Engineer: The target is the TrpR-related protein YerC/YecD from Bacillota.

Target sequence: MHVEHKRLYDTILKLKDLQQAEAFFKDLCTEKELKDFSDRLEVAEKLLEGKTYDQISKETSASSATIARVNRAIMYGKGGYKSVIQNDS

Starting binder: SAEERARARAAARGRPPTTRDVIEELTENIEGLSELLQEAIRDGDDPKMIRQSERMLVKNNKELARERRKLQ

Computed backbone of the complex, before any changes:
């Protein structure tokens, strides 16, 4: 069984609430990285709601490259976006 | 949009955005789309998804041309 970056994933699984998650990610990431990750999540949510690229471009500041990259990850990735986003509802 | 992203970047630095800031954003976006499109074609992604990316590339190139004319 091969899990690259296992320590990172295990550490994320220790986060208990929003305050702790915010503190951890602010320590781990630059502001640019946080913005990028946040944009990707927002785009993923809207794609899974069935919104078009044009709608997402109007509703977010995400670039079309970001939108296309996230859509490709949803379509051909590991199901990570879908599993986290759709299980919340 | 590239203009909105360029404006946000310039504002974070305490200055107004320039046409060169917008051109830089558009150029980076076009490069990212081109790389992703190349991978998608090679990997045989859904033609509908490839066409969507192509439309975005065309749109961004037209916008870049308009921004470059502002510097002439």
């Amino acid at each position: 069984m091969h899990v690259e970056h296992k320590r990172l994933y295990d550490t994320i699984l220790k986060l208990k609430d929003l305050q702790q998650a915010e503190a951890f990610f602010k320590d781990l990431c630059t502001e640019k990285e946080l913005k990028d990750f946040s944009d990707r999540l927002e785009v993923a949510e809207k794609l899974l709601e069935g919104k078009t690229y044009d709608q997402i471009s109007k509703e977010t500041s995400a670039s079309s490259a970001t939108i296309a990259r996230v859509n490709r990850a949803i379509m051909y990735g590991k199901g990570g976006y879908k599993s986290v986003i759709q299980n919340d509802s | 949009s590239a203009e909105e992203r360029a404006r946000a970047r310039a504002a974070a630095r305490g200055r107004p955005p320039t046409t060169r800031d917008v051109i830089e954003e558009l150029t980076e976006n076009i490069e990212g789309l081109s790389e992703l499109l190349q991978e998608a074609i090679r990997d045989g992604d859904d033609p509908k998804m490839i066409r969507q990316s192509e439309r975005m590339l065309v749109k961004n190139n037209k916008e870049l041309a308009r921004e470059r004319r502002k510097l002439q």

Analyst: Every structure and outcome here is a prediction, with no experiment behind it.

Engineer: What does N29L do in the binder's second helix?

Analyst: It is computed to be unfavorable. Asn29 hydrogen-bonds to the target's Ser64 and the backbone of Ala65, whereas the mutant has no reliable placement. Leucine's side chain cannot form those bonds, which may explain the loss.

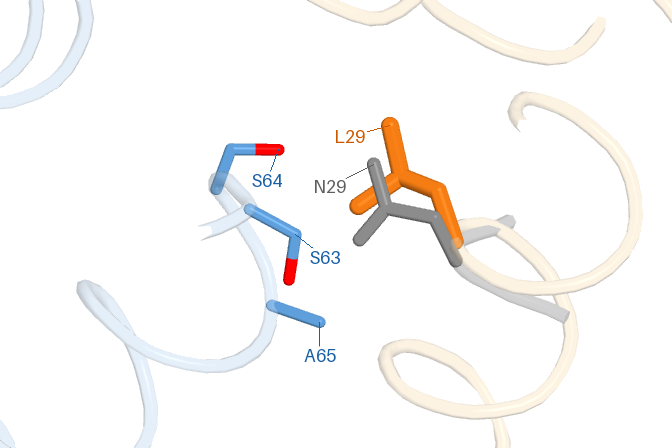
N29L near the target's Ser63, Ser64 and Ala65, with the old side chain gray, the new one orange and target residues blue. These views use one predicted model apiece and draw its polar contacts as dashes; the discussion ignores those that don't recur across predictions.

Engineer: And D45E, in the loop after that helix?

Analyst: This mutant is predicted to bind more weakly. Asp45 rests against the target's Arg72 and Tyr76, forming a salt bridge with the arginine. Glutamate keeps the charge, yet the complex becomes uncertain, so side-chain geometry probably matters here.

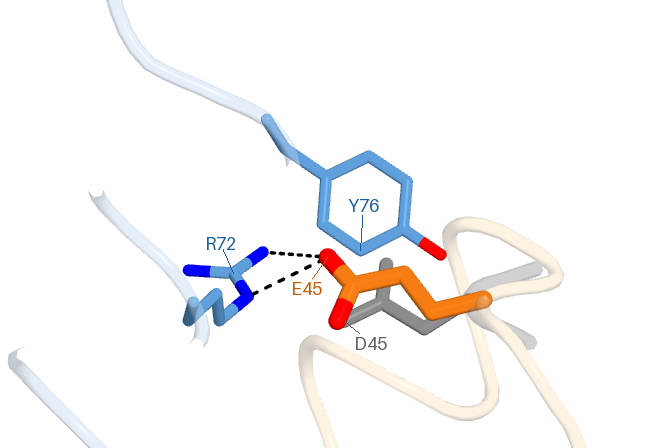
D45E with the target's Arg72 and Tyr76.

Engineer: What about A40F in the second helix?

Analyst: It is computed to be about neutral. Ala40 only grazes the target's Arg72, while phenylalanine lies against both Arg72 and Ala68. Other binder residues gain contacts too, but Leu36 loses the target's Ala68. The extra packing brings no clear benefit, so alanine stays.

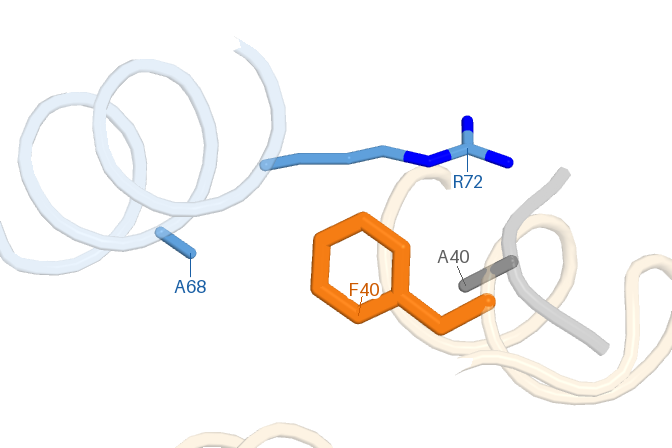
A40F with the target's Ala68 and Arg72.

Engineer: How does R5H fare in the first helix?

Analyst: The prediction is weaker binding. Arg5 touches the target's Ser61 and Ser63 and hydrogen-bonds to the backbone of Ala62. Histidine bonds to the Ser61 backbone instead and touches Ala62, but misses Ser63. Arginine's length may suit this target loop better.

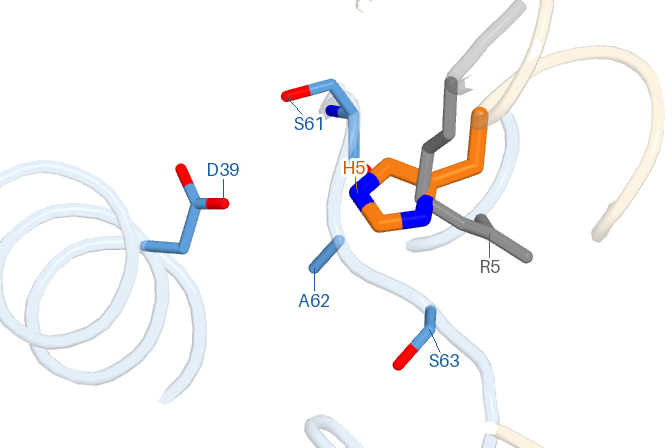
R5H with the target's Asp39, Ser61, Ala62 and Ser63.

Engineer: And L36E, in the second helix?

Analyst: That is computed to be unfavorable. Leu36 sits against the target's Ala68 and Arg69, and with glutamate the binder finds no dependable position. Despite the nearby arginine, this spot seems to need nonpolar packing more than a negative charge.

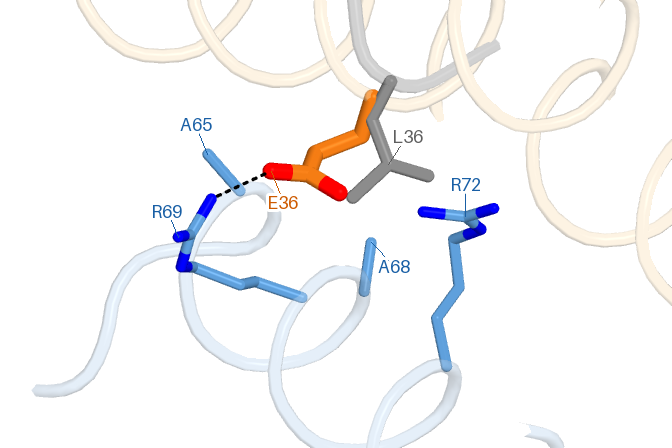
L36E with the target's Ala65, Ala68, Arg69 and Arg72.

Engineer: What happens with E39R/Q52R, in the second and third helices?

Analyst: The pair is predicted to bind much more weakly. Originally, Glu39 forms a salt bridge with the target's Arg72, and Gln52 leans on its Tyr53. The mutant cannot be placed with confidence. Repulsion from the target's Arg72 is plausible, but neither mutation can be singled out.

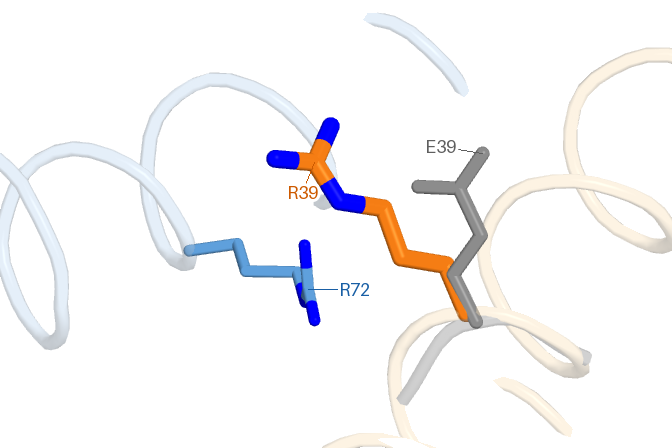
E39R with the target's Arg72, the mutant overlaid on the earlier design's pose.

Engineer: What about N29S?

Analyst: It is computed to be favorable and becomes the running best. Asparagine's hydrogen bonds to the target's Ser64 and Ala65 give way to one with the Ser64 backbone. A short polar group may fit more easily at the start of this target helix.

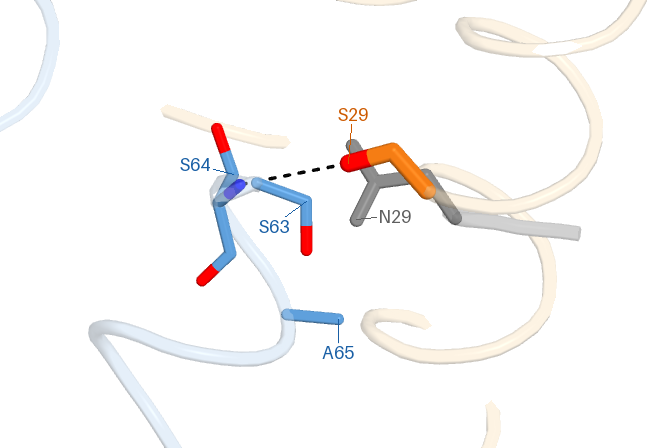
N29S with the target's Ser63, Ser64 and Ala65.

Engineer: And D45W on that background?

Analyst: Tighter binding is predicted, so it joins the running best. Tryptophan packs against the target's Arg72 and Tyr76, although binder residues 43 and 45 both lose their salt bridges to Arg72. The binder's Gln52 and Met56 also gain the target's Thr52 and Asp54, respectively. A broad ring probably covers the arginine and tyrosine better than either acid does.

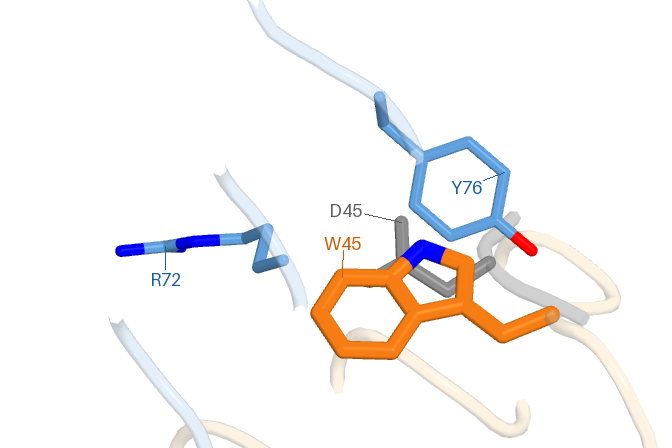
D45W with the target's Arg72 and Tyr76.

Engineer: What does Q52R do alone?

Analyst: It is computed to be strongly unfavorable. Gln52 now touches the target's Thr52 and Tyr53 and hydrogen-bonds to the Tyr53 backbone. Arginine keeps only the Tyr53 packing, and the binder's Met49 loses the target's Asn71 and Met75 while gaining Arg72. The longer, charged side chain may unsettle the third helix. This mutation could explain the earlier pair's result, leaving E39R unresolved.

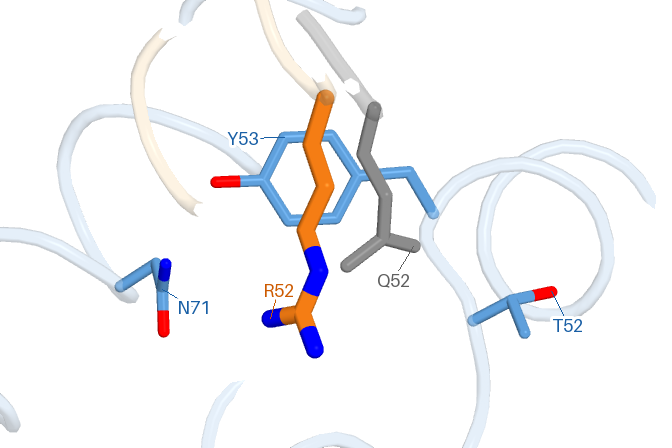
Q52R with the target's Thr52, Tyr53 and Asn71.

Engineer: How about S29D/G32E, both in the second helix?

Analyst: This mutant is predicted to bind more tightly, and both mutations enter the running best. Where serine bonded only to the target's Ser64 backbone, Asp29 bonds to the backbones of Ser64 and Ala65 and the Ser64 side chain, and touches Ser63. Aspartate generally suits the free backbone NH groups at a helix start. Gly32 made little contact, whereas Glu32 rests on the target's Ala65 and forms a salt bridge with Arg69. Either mutation, or both, could supply the gain.

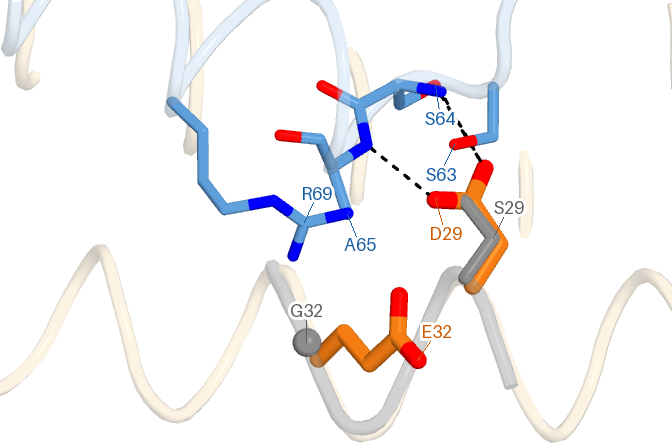
S29D/G32E with the target's Ser63, Ser64, Ala65 and Arg69.

Engineer: And L36Y?

Analyst: The mutation is computed to be unfavorable. Leu36 now lies against the target's Ala65 and Arg69. Tyrosine keeps Arg69, trades Ala65 for Ala68 and Arg72, and hydrogen-bonds to the Ala68 backbone. The added contacts don't explain the decline, though with the glutamate result it suggests a preference for a medium-sized nonpolar residue.

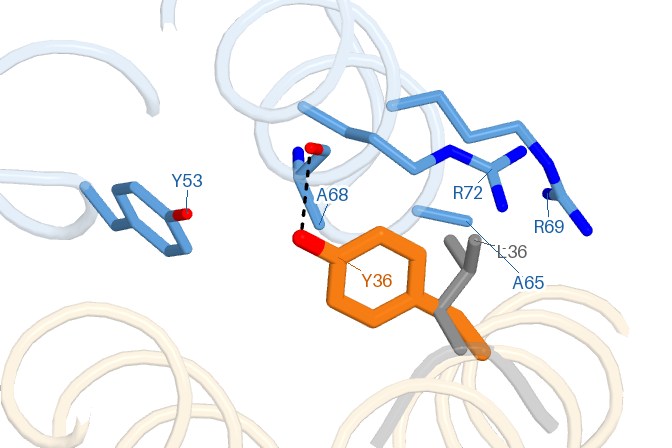
L36Y with the target's Tyr53, Ala65, Ala68, Arg69 and Arg72.

Engineer: What about M49W/Q52D in the third helix?

Analyst: Together they are predicted to bind more weakly. Met49 touches the target's Asn71, Met75 and Tyr76; tryptophan gives up Tyr76 but adds Arg72 and Ala68, bonding to the latter's backbone. Like arginine before it, the binder's Asp52 loses the target's Thr52 and the Tyr53 backbone bond. That may contribute, but the two effects cannot be separated.

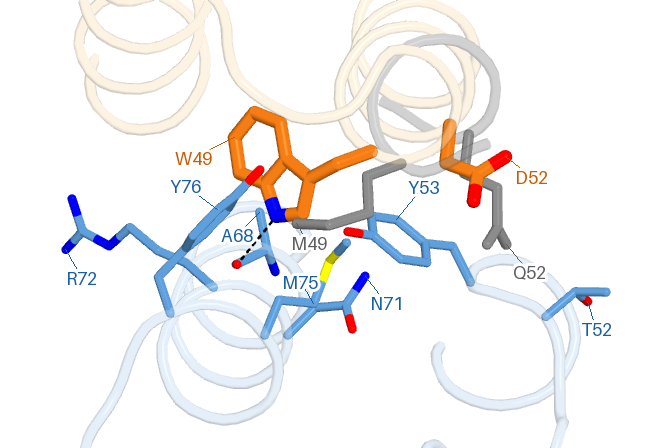
M49W/Q52D with the target's Thr52, Tyr53, Ala68, Asn71, Arg72, Met75 and Tyr76.

Engineer: And E4L/D29R, in the first and second helices?

Analyst: Much weaker binding is predicted. Glu4 only brushes the target's Thr60 and Ser61, and leucine makes no lasting contact. Arg29 still touches the target's Ser63 but loses all of aspartate's hydrogen bonds. That is the likelier cause, though E4L may contribute.

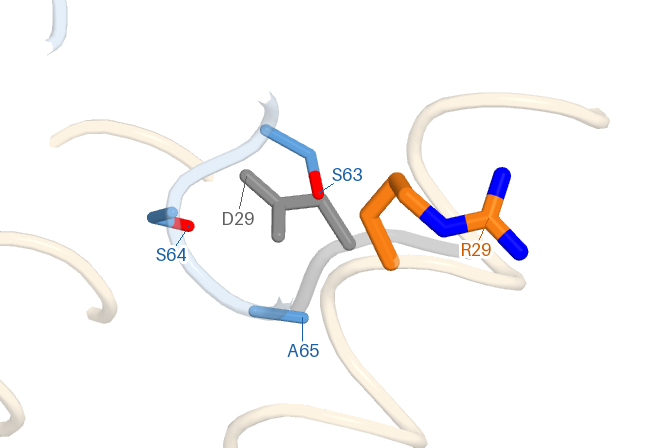
D29R with the target's Ser63, Ser64 and Ala65.

Engineer: What does K59V do in the third helix?

Analyst: Predicted binding is essentially unchanged, and lysine stays. Lys59 forms a salt bridge with the target's Asp54, while valine has no consistent partner. The bridge apparently adds little, as is common for charge pairs exposed to water.

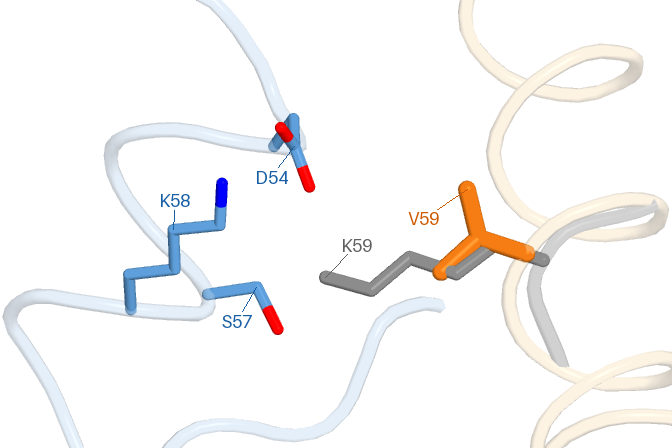
K59V with the target's Asp54, Ser57 and Lys58.

Engineer: And D29Q?

Analyst: It is computed to be unfavorable. Glutamine touches and hydrogen-bonds to the target's Ser63, but gives up aspartate's bonds to Ser64 and Ala65. Polarity alone seems insufficient: the side chain probably must also be short.

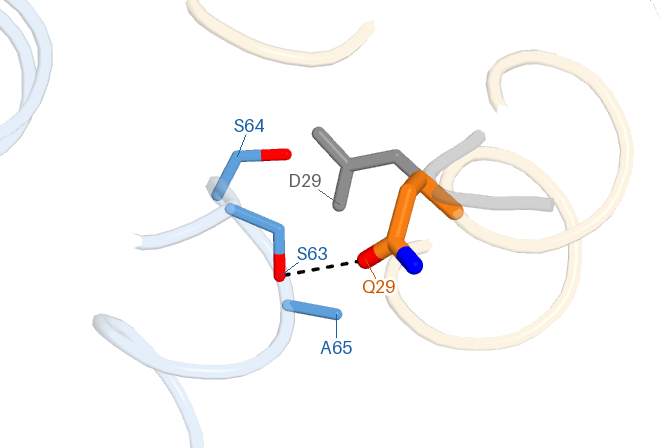
D29Q with the target's Ser63, Ser64 and Ala65.

Engineer: How does E32R fare?

Analyst: It is predicted to bind about as tightly, and glutamate is retained. Arginine hardly reaches the target's Ala65 or Arg69, so the packing and salt bridge go, while the binder's Arg5 gains packing on the target's Ala62. Tolerance of a reversed charge suggests that the bridge is dispensable.

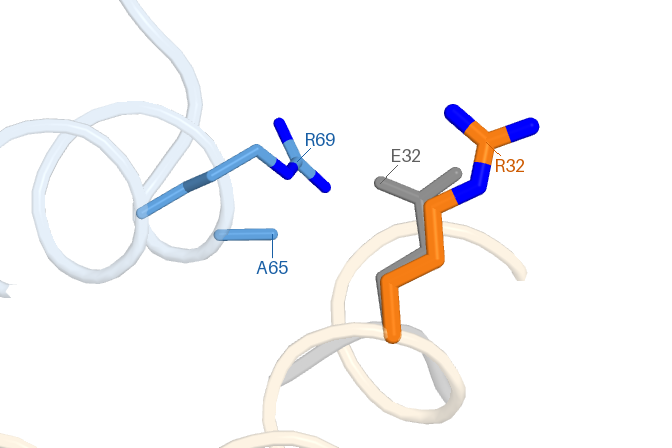
E32R with the target's Ala65 and Arg69.

Engineer: And E32D?

Analyst: That is computed to be roughly neutral, leaving the running best as it is. The shorter acid still rests on the target's Ala65 but no longer pairs with Arg69, again suggesting that the bridge matters little.

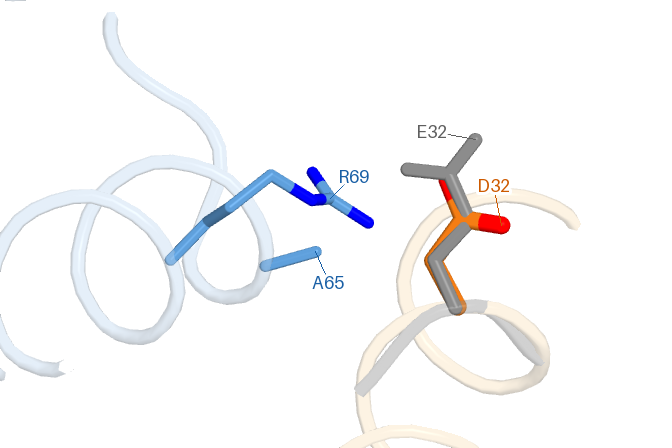
E32D with the target's Ala65 and Arg69.

Engineer: What about S1K/E32V?

Analyst: This pair is computed to be strongly unfavorable. Ser1, at the binder's N-terminus, scarcely meets the target; lysine touches the target's Lys58 and bonds to its backbone. Val32 keeps the target's Ala65 but loses Arg69. The binder's Asp29, Leu36 and Met56 each lose a packing partner, though Leu36 gains others. Since position 32 tolerates losing its bridge, adjacent lysines or valine's poor fit in helices may be responsible, but neither mutation is isolated.

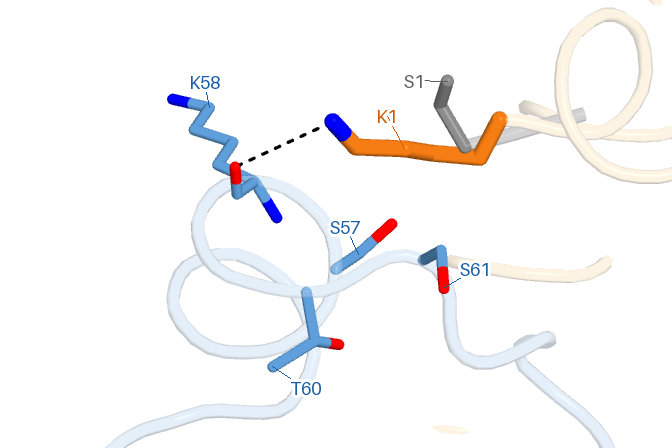
S1K with the target's Ser57, Lys58, Thr60 and Ser61.

Engineer: Which design is best overall?

Analyst: The one carrying N29D/G32E/D45W relative to the start. It is predicted to bind much more tightly, with a confidently modelled interface.

Final binder: SAEERARARAAARGRPPTTRDVIEELTEDIEELSELLQEAIRDGWDPKMIRQSERMLVKNNKELARERRKLQ

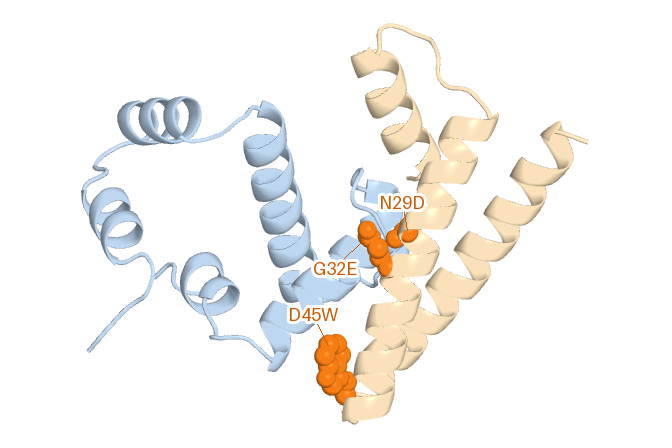
The final complex, with the target pale blue, the binder pale orange and side chains that differ from the start as orange spheres.

Engineer: What does this target want from a binder?

Analyst: The predictions favor a short polar residue at binder position 29, aspartate in the best design, bonding to the target's Ser64 and Ala65. They favor leucine at 36 against the target's Ala65 and Arg69, and tryptophan at 45 over its Arg72 and Tyr76. Glutamine suits position 52, reaching the target's Tyr53 backbone, and arginine beats histidine at 5, beside the loop from Ser61 to Ser63.

The binder's Leu33, Glu39, Met49 and Met56 also line the interface, though none is changed alone. Position 32 accepts either charge, and the salt bridge at 59 looks optional.

The predictions argue against long or nonpolar side chains at 29, glutamate or tyrosine at 36, glutamate at 45 and especially arginine at 52. Well-placed hydrogen bonds and fitting shapes appear to count for more than extra salt bridges or bulk alone.